# Minibinder mutations against a DUF2147 domain-containing protein

Target, a DUF2147 domain-containing protein from Oceanospirillales: MRWIIAFAASFMLLTAHAMPSPEGVWRTIDDDTGEARSLVEIQVVNGELRGHIIEIIQSDLPEDEWYCTKCSGDKEGQPFVGLRILEEMTWSERHGDWRDGTITDPANGREYSARLSVMDDDQSLEVRGFVGFSLIGRTQTWERVE

Starting minibinder, 78 residues: MLEKIIKRFKRFLKKHGLEASAEPNELSDEDYQEFMDFLENSSPSTFEEYGFSKEDAEELWEILEKLGELLKERREQN

Computed backbone of the complex, before any changes:
Amino acid sequence: MRWIIAFAASFMLLTAHAMPSPEGVWRTIDDDTGEARSLVEIQVVNGELRGHIIEIIQSDLPEDEWYCTKCSGDKEGQPFVGLRILEEMTWSERHGDWRDGTITDPANGREYSARLSVMDDDQSLEVRGFVGFSLIGRTQTWERVE
Amino acid sequence: MLEKIIKRFKRFLKKHGLEASAEPNELSDEDYQEFMDFLENSSPSTFEEYGFSKEDAEELWEILEKLGELLKERREQN
């Protein structure tokens, strides 16, 4: 009897939380200035999260330089719009976040280890990029558009 | 002293537009083990791959080695 009540409560908690999903469109926010920089669409395909830029809102570069000239491989020279900057993220049940993938800075072509977590409000995404290992990095909070 | 190396670490990171993701003296066991594994399996050249000059990569490595040594000593005393 007690486990049936707990099961029903767990089911209602799941529906009440509306199981936060990383999928959708996110506005990237510069953590130094608070200014919106771009829109990124995030998708989960076969259990892997990926994301690409769909729009540039503001950039320090002039528009004719919105190409990833310093990217490597297939990304070299690609326009910022359409560029896949989030790659190969997988869900970690233990940590409650998306990890083990990368984020690319299109301005310098560098890839960083990444972790993503959808916040409890379902409107914020904590984005962490790491240098070497998780202690050294930078954190941004992106805002859900869709 | 641990506090001095932590301050040096944070100053170095800030100079390079980075931050410590957690307080180095309050790492979870998992994060501590990740740090120890990183020190064992890496070298200053790892940071050159992220765009640090050779001199800056060596300085960061020295800071991390000292920090790791002090954190390890602290945990072994308990």
């Amino acid at each position: 009897m007690r486990w049936i009540i707990a099961f029903a409560a767990s089911f209602m908690l799941l529906t009440a939380h509306a199981m936060p999903s990383p999928e959708g469109v996110w506005r990237t926010i510069d953590d130094d200035t608070g200014e919106a920089r771009s829109l990124v669409e995030i998708q989960v395909v076969n259990g892997e999260l990926r994301g690409h830029i769909i729009e540039i809102i503001q950039s320090d570069l002039p528009e004719d330089e919105w190409y990833c000239t310093k990217c490597s491989g297939d990304k070299e020279g690609q326009p910022f719009v359409g560029l896949r900057i989030l790659e190969e993220m997988t869900w970690s049940e233990r940590h409650g976040d998306w990890r083990d993938g990368t984020i690319t800075d299109p301005a310098n072509g560098r890839e960083y280890s990444a972790r993503l977590s959808v916040m409890d409000d379902d409107q914020s995404l904590e984005v962490r990029g790491f240098v070497g290992f998780s202690l050294i990095g930078r954190t941004q909070t992106w805002e859900r558009v869709e | 002293m641990l506090e001095k190396i932590i301050k040096r670490f944070k100053r170095f990171l800030k100079k390079h537009g980075l931050e410590a993701s957690a307080e180095p003296n309050e790492l979870s066991d998992e994060d501590y083990q990740e740090f120890m594994d990183f020190l064992e399996n890496s070298s200053p050249s790892t940071f050159e791959e992220y765009g640090f000059s050779k001199e800056d990569a060596e300085e960061l490595w020295e800071i991390l080695e000292k920090l790791g040594e002090l954190l390890k000593e602290r945990r072994e005393q308990n």

The site centered on a largely hydrophobic stretch of the target, running from strand residue Val131 through the loop of Gly132, Phe133, Ser134 and Leu135 to Ile136 and Gly137 in the next strand. Around it lay polar target residues, including Arg110, Glu111, Tyr112 and Arg128 in strands and Arg94 and His95 in a loop.

The binder covered this stretch with nonpolar side chains from four helices, while its loop residues Glu19 and Ser21 hydrogen-bonded to the target's backbone. All structures and binding outcomes here were computed, and none was measured. Each candidate carried one mutation and was compared with the template, the best design up to that point.

## 1. Tyr50 to Met

Changing Tyr50 to Met in binder helix 3 was predicted to be neutral, and the template stayed. Tyrosine had packed against target Val131 and Gly132 and hydrogen-bonded to the Gly132 backbone. Methionine kept Val131 and made a backbone hydrogen bond with target Glu111. Other contacts shifted in both directions, so gains may have offset losses.

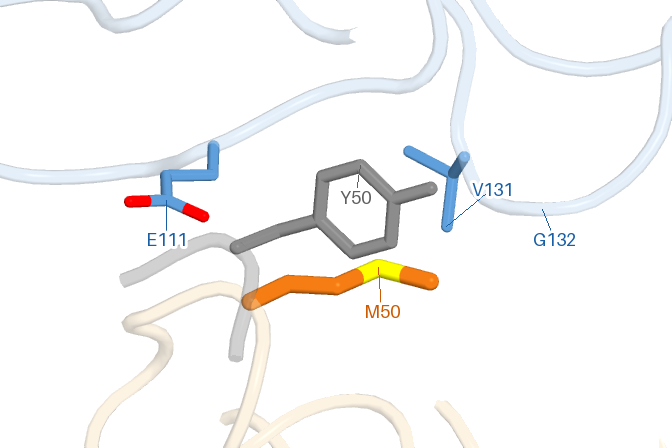
Tyr50 to Met near target Glu111, Val131 and Gly132, with the old binder laid onto the new pose, the old side chain gray, the new one orange and target residues blue. Each close-up shows one of several predicted models, with close polar atoms joined by dashes; some don't hold up in repeat predictions, and the text doesn't count them.

## 2. Ser21 to Asp

Ser21 to Asp, in the binder loop, scored below the template and was dropped. Serine had hydrogen-bonded to target Arg128 and the backbone of Ser134 and Leu135. Aspartate formed a salt bridge with Arg128 and kept the backbone pairing with Leu135, but lost the side-chain bonds to the target's backbone. A charged aspartate cannot donate hydrogen bonds as a hydroxyl does, which probably outweighed the salt bridge.

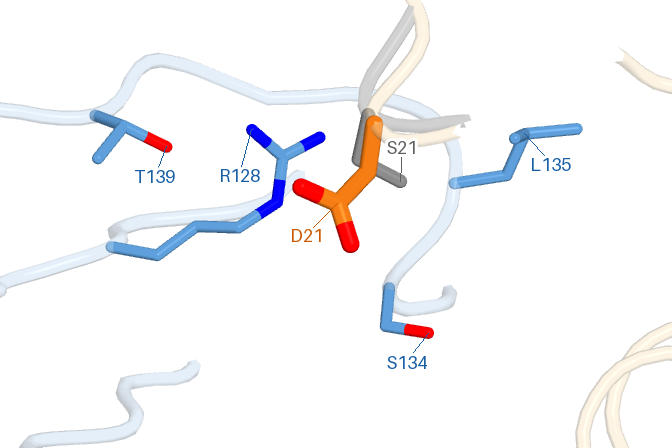
Ser21 to Asp beside target Arg128, Ser134 and Leu135.

## 3. Asp31 to Ser

No change in binding was expected from Asp31 to Ser in binder helix 2, and it was not kept. Aspartate had only grazed target Ser134, and serine made no lasting contact, suggesting a position peripheral to the interface.

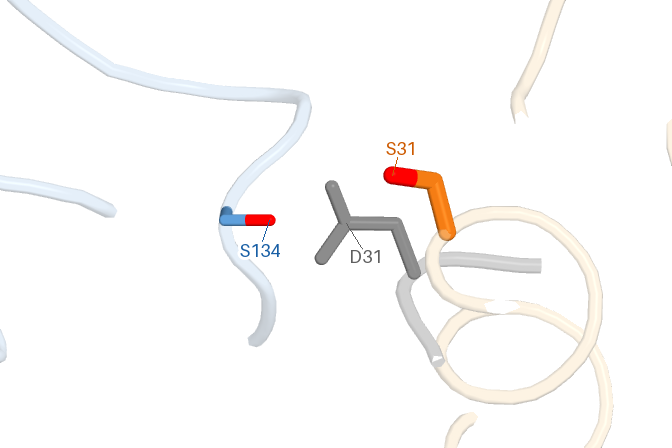
Asp31 to Ser near target Ser134.

## 4. Tyr50 to Phe

Tyr50 to Phe was predicted to stabilize the complex and gave a new template. Without the hydroxyl, the binder residue left target Gly132 and packed against Tyr112 as well as Val131. Elsewhere, binder Glu19 gained a salt bridge with target Arg128, while Glu34 lost one with Arg115. A wholly nonpolar ring apparently suited the surface between Tyr112 and Val131.

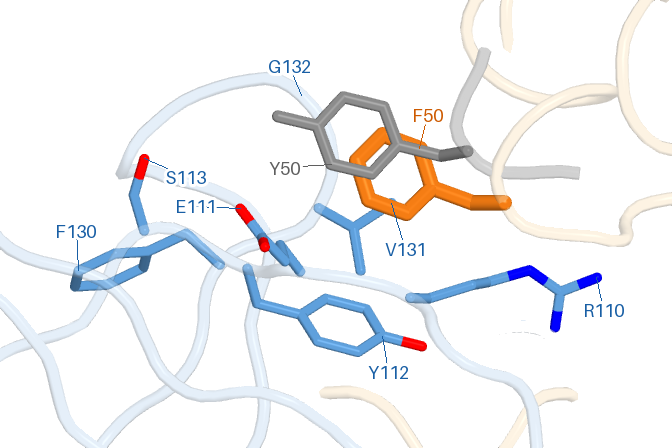
Tyr50 to Phe among target Arg110, Tyr112, Val131 and Gly132.

## 5. Phe38 to Ala

Phe38 to Ala in binder helix 2 scored level with the template, which was retained. The ring had covered target Gly132 and Phe133, whereas alanine reached only Phe133. Binder Leu39 now packed on Phe133 and Phe35 on Leu135, so neighbors may have compensated for the missing bulk.

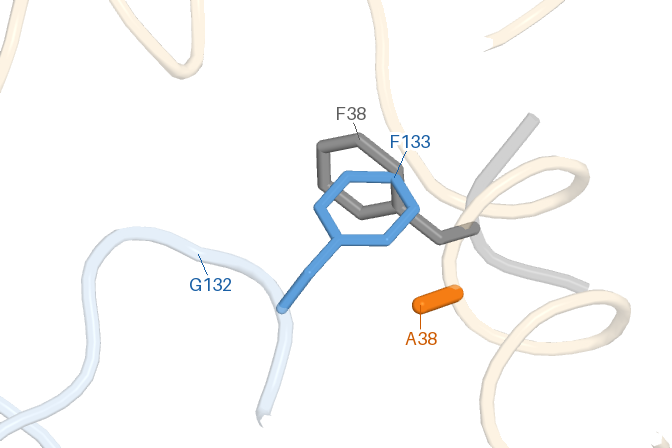
Phe38 to Ala facing target Gly132 and Phe133.

## 6. Phe47 to Ile

Phe47 to Ile in binder helix 3 was predicted to be strongly deleterious and was discarded. Phenylalanine had rested on target Val131 and Ile136, but isoleucine held no consistent contact with the target. Binder Leu18 also lost Val131. The shorter, branched side chain was probably unable to reach this patch, despite being hydrophobic.

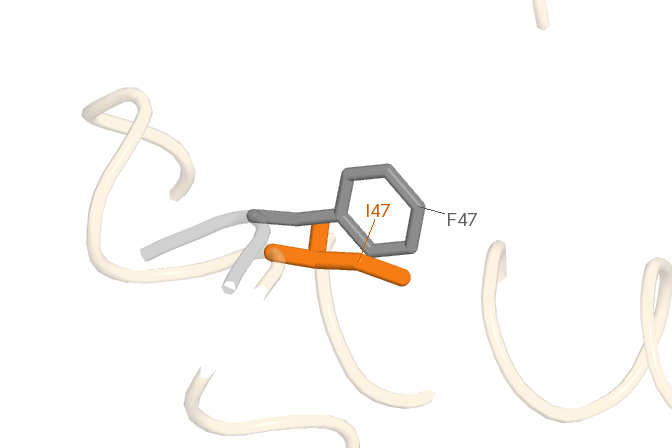
Phe47 to Ile, with the old binder laid onto the new pose and no target residue near enough to draw.

## 7. Phe50 to Ile

Phe50 to Ile scored far below the template, so phenylalanine stayed. Isoleucine kept target Val131 and added a hydrogen bond from its backbone to Arg110, but lost Tyr112. Binder Phe47 also came away from target Ile136. A side chain branched close to the backbone may have fitted poorly where a flat ring had lain.

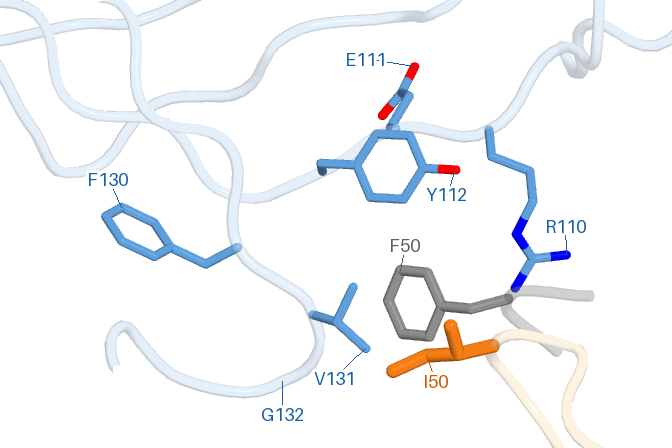
Phe50 to Ile near target Arg110, Tyr112 and Val131.

## 8. Leu18 to Tyr

Leu18 to Tyr, in the binder loop, was expected to help and joined Phe50 in the template. Leucine had packed only on target Val131, while tyrosine extended across Val131, Ile136 and Gly137. Glycine has no side chain and leaves room for a ring to lie against the strand. This broader coverage seemed to outweigh the loss of binder Glu19's salt bridge with target Arg128.

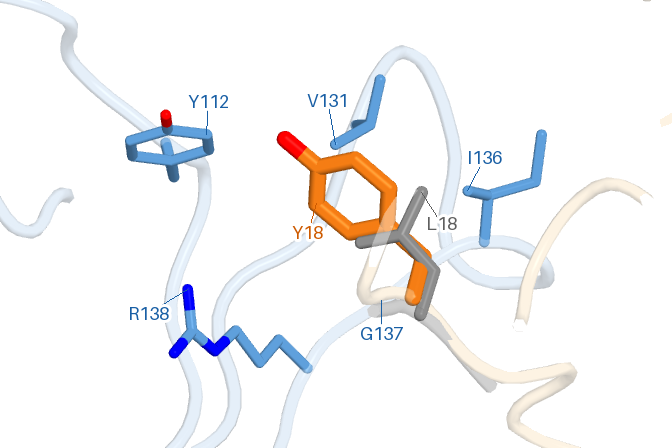
Leu18 to Tyr alongside target Val131, Ile136 and Gly137.

## 9. Glu49 to Gln

Glu49 to Gln in binder helix 3 was predicted to be neutral and was not carried forward. Glutamate had hydrogen-bonded to target Arg110 through its backbone, and glutamine merely brushed that residue. The negative charge apparently contributed little, even beside an arginine.

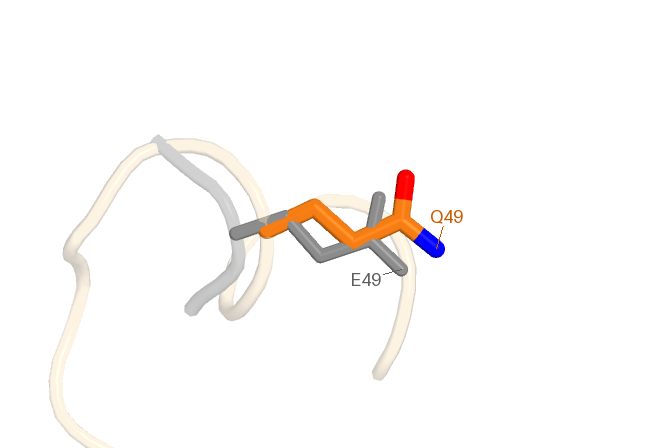
Glu49 to Gln, with no target residue close enough to draw.

## 10. Glu34 to Leu

The mutation of Glu34 to Leu in binder helix 2 was predicted to destabilize the complex and was set aside. Glutamate had packed on target Phe133 and Ser134 and hydrogen-bonded to both the side chain and backbone of Ser134. Leucine made only glancing contact with Ser134. This part of the target loop seemed to need a polar partner.

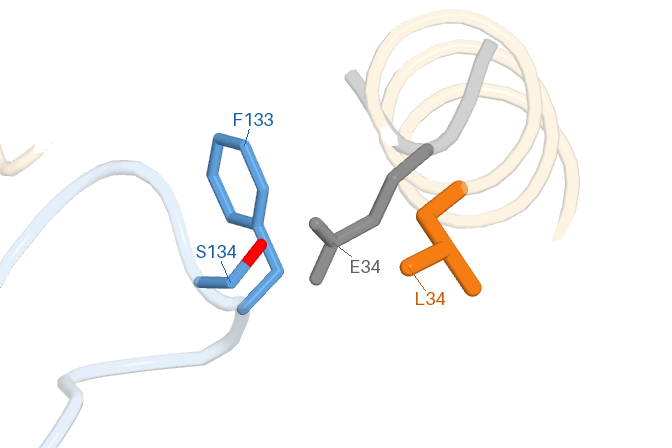
Glu34 to Leu beside target Phe133 and Ser134.

## 11. Glu49 to Tyr

Glu49 to Tyr scored above the template and replaced it. Tyrosine kept the backbone hydrogen bond to target Arg110, packed against that arginine and hydrogen-bonded to the backbone of Glu111. Binder Glu19 and Ser21 also picked up bonds to target Arg128. Aromatic rings pack well on arginine, and this, together with the hydroxyl, may explain why tyrosine added what glutamine had not.

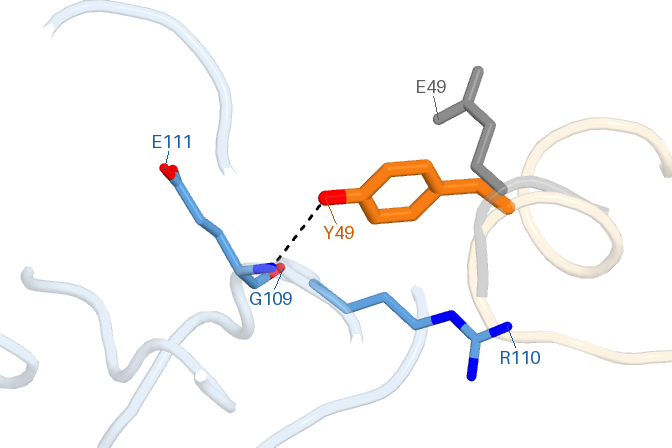
Tyr in place of Glu49, near target Gly109, Arg110 and Glu111.

## 12. Glu30 to Lys

Reversing a charge in binder helix 2, Glu30 to Lys was expected neither to help nor to hurt, and the template stood. Glutamate had made a salt bridge with target Arg94 and a hydrogen bond with His95. Lysine lost both and put a positive charge near Arg94. The contacts alone did not explain this tolerance, though water may have screened charges at the rim.

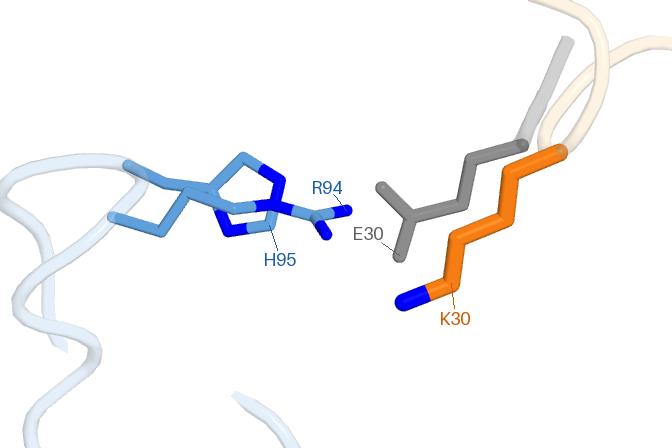
Glu30 to Lys opposite target Arg94 and His95.

## 13. Phe50 to Glu

Phe50 to Glu was predicted to destabilize the complex severely and was dropped. Glutamate retained target Val131 and the backbone bond to Arg110 but gave up Tyr112, and binder Glu19 and Ser21 lost their bonds to target Arg128. Placing a carboxylate against a nonpolar surface probably cost hydration with little in return.

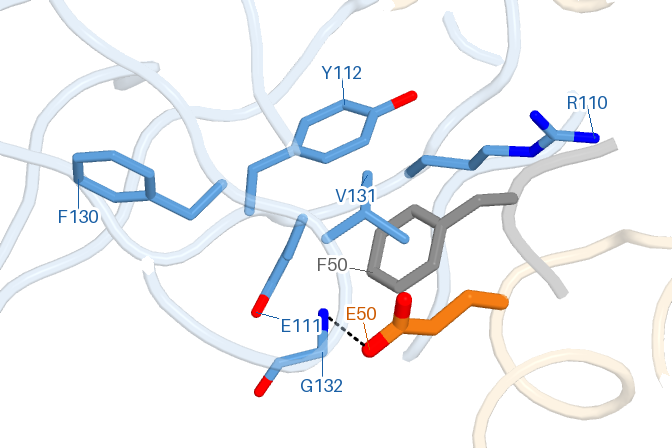
Phe50 to Glu among target Arg110, Tyr112 and Val131.

## 14. Glu34 to Leu

Tried on the template that now held Tyr49, Glu34 to Leu was expected to hurt and was not kept. The binder again exchanged glutamate's packing on target Phe133 and hydrogen bonds to Ser134 for a faint touch on Ser134. The repeat supported a role for those polar bonds.

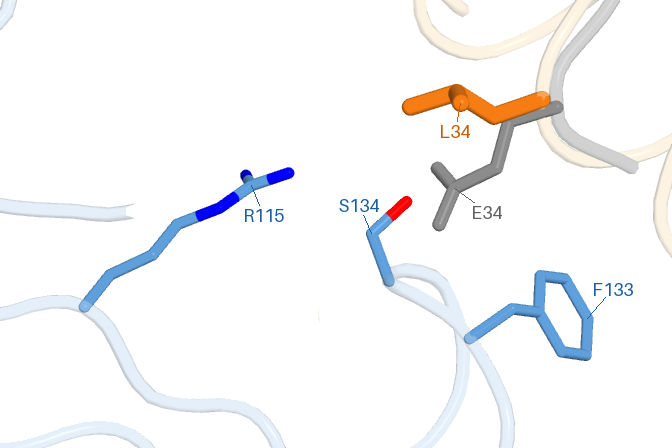
Glu34 to Leu near target Arg115, Phe133 and Ser134.

## 15. Phe50 to Ile

With Tyr49 next door, Phe50 to Ile scored far below the template, which remained in place. This time isoleucine kept the ring's contacts with target Arg110, Tyr112 and Val131, so its own contacts did not explain the result. Binder Tyr49 stopped packing on Arg110, and Glu19 and Ser21 lost hydrogen bonds to target Arg128, hinting that shape at position 50 affected how the binder sat.

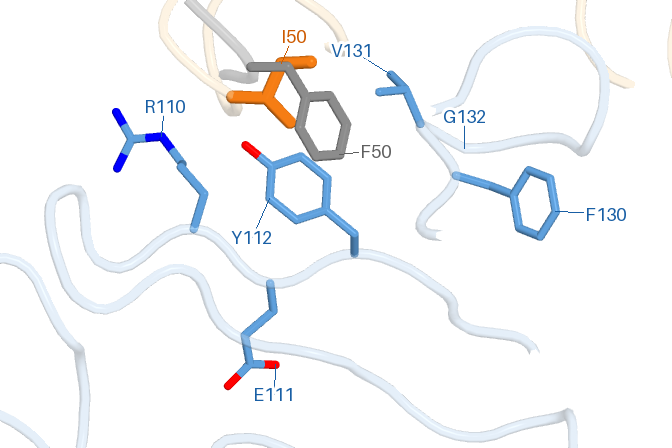
Phe50 to Ile beside target Arg110, Tyr112 and Val131.

## 16. Leu64 to Glu

Leu64 to Glu in binder helix 4 was predicted to be deleterious and was discarded. Leucine had packed on target Phe133 and Ile136, whereas glutamate scarcely reached Ile136. Binder Glu19 and Ser21 also let go of target Arg128. A charged side chain was probably a poor match for this hydrophobic center.

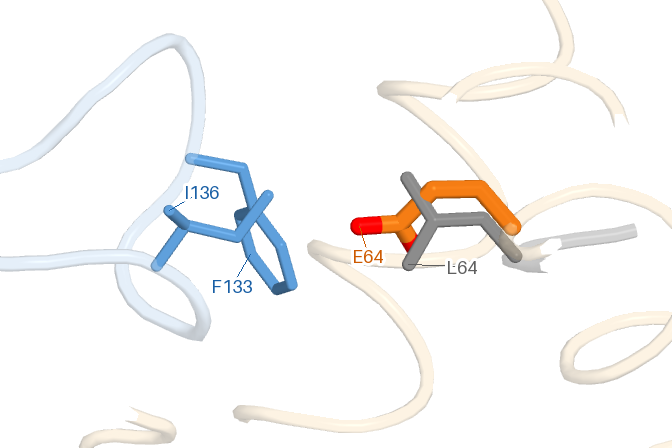
Leu64 to Glu facing target Phe133 and Ile136.

## 17. Glu19 to Asn

Glu19 to Asn, in the binder loop, scored about the same as the template and was not adopted. Asparagine kept the backbone bonds to target Arg128 and Gly137, replaced the Arg128 salt bridge with a hydrogen bond, and lost Thr139. Binder Ser21 lost some contacts, while Ala20 gained target Leu135. The backbone here may have mattered more than the charge.

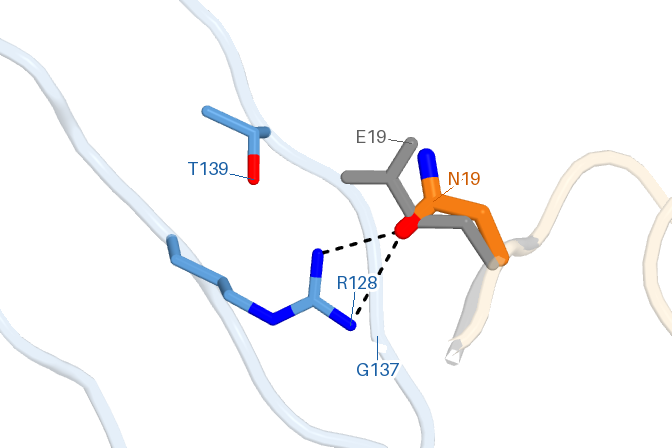
Glu19 to Asn near target Arg128, Gly137 and Thr139.

## 18. Phe9 to Trp

Phe9 to Trp in binder helix 1 was expected to hurt, and the template was unchanged. Both rings packed on target Leu135 and Ile136. With tryptophan, however, binder Leu64 lost Ile136, and Glu19 and Ser21 lost hydrogen bonds to target Arg128 and Leu135, respectively. The larger ring may have crowded its neighbors.

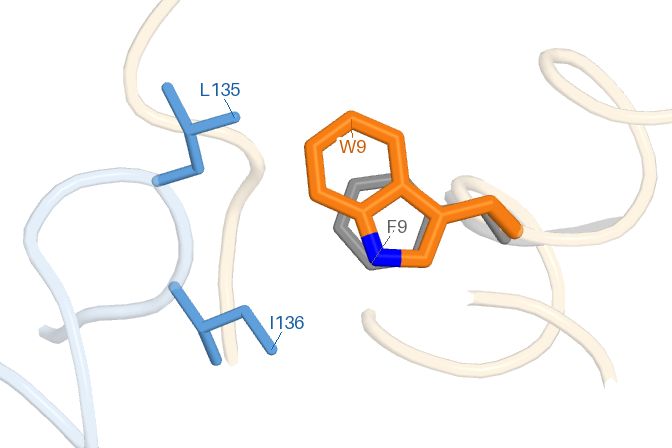
Phe9 to Trp against target Leu135 and Ile136.

## The final design

The best design was candidate 11, which carried Leu18 to Tyr, Glu49 to Tyr and Tyr50 to Phe. It scored far above the starting binder, and its interface was predicted with confidence.

Final sequence: MLEKIIKRFKRFLKKHGYEASAEPNELSDEDYQEFMDFLENSSPSTFEYFGFSKEDAEELWEILEKLGELLKERREQN

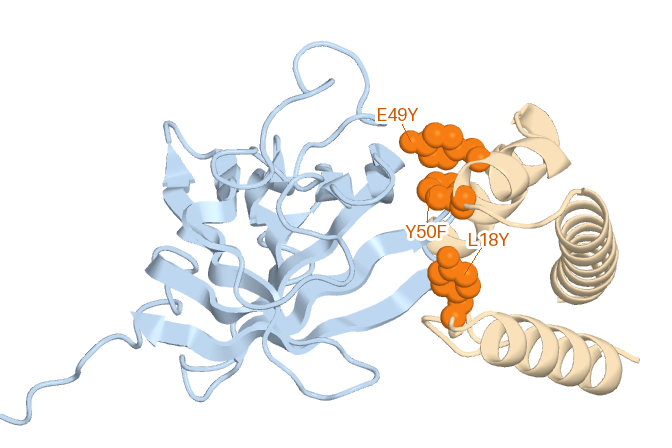
The whole final complex, with the target pale blue, the binder pale orange and the side chains that differ from the start as orange spheres.

## What this target wants from a binder

The predictions favored close nonpolar packing over target Val131, Phe133, Leu135 and Ile136. Binder Phe47 and Phe50 were the most sensitive positions tested, with Phe47 spanning Val131 and Ile136 and Phe50 bridging Tyr112 and Val131. Phe9 and Leu64 supported this core, alongside the untested Leu13, Phe35 and Leu60. Tyrosines were favored at its edges, at binder position 18 over the target strand around Gly137 and at 49 against target Arg110 and Glu111.

The preferred polar anchors were a small hydroxyl at binder position 21, bonding to the backbone of target Ser134 and Leu135, and a glutamate at 34, bonding to Ser134. Binder position 19 paired with the backbone of target Gly137 as either Glu or Asn. Positions 30, 31 and 38 each tolerated the mutation tried, and salt bridges were a poor guide to predicted binding.

The predictions argued against isoleucine at binder positions 47 and 50, negative charge at 21, 50 and 64, leucine at 34, and a ring as large as tryptophan at 9.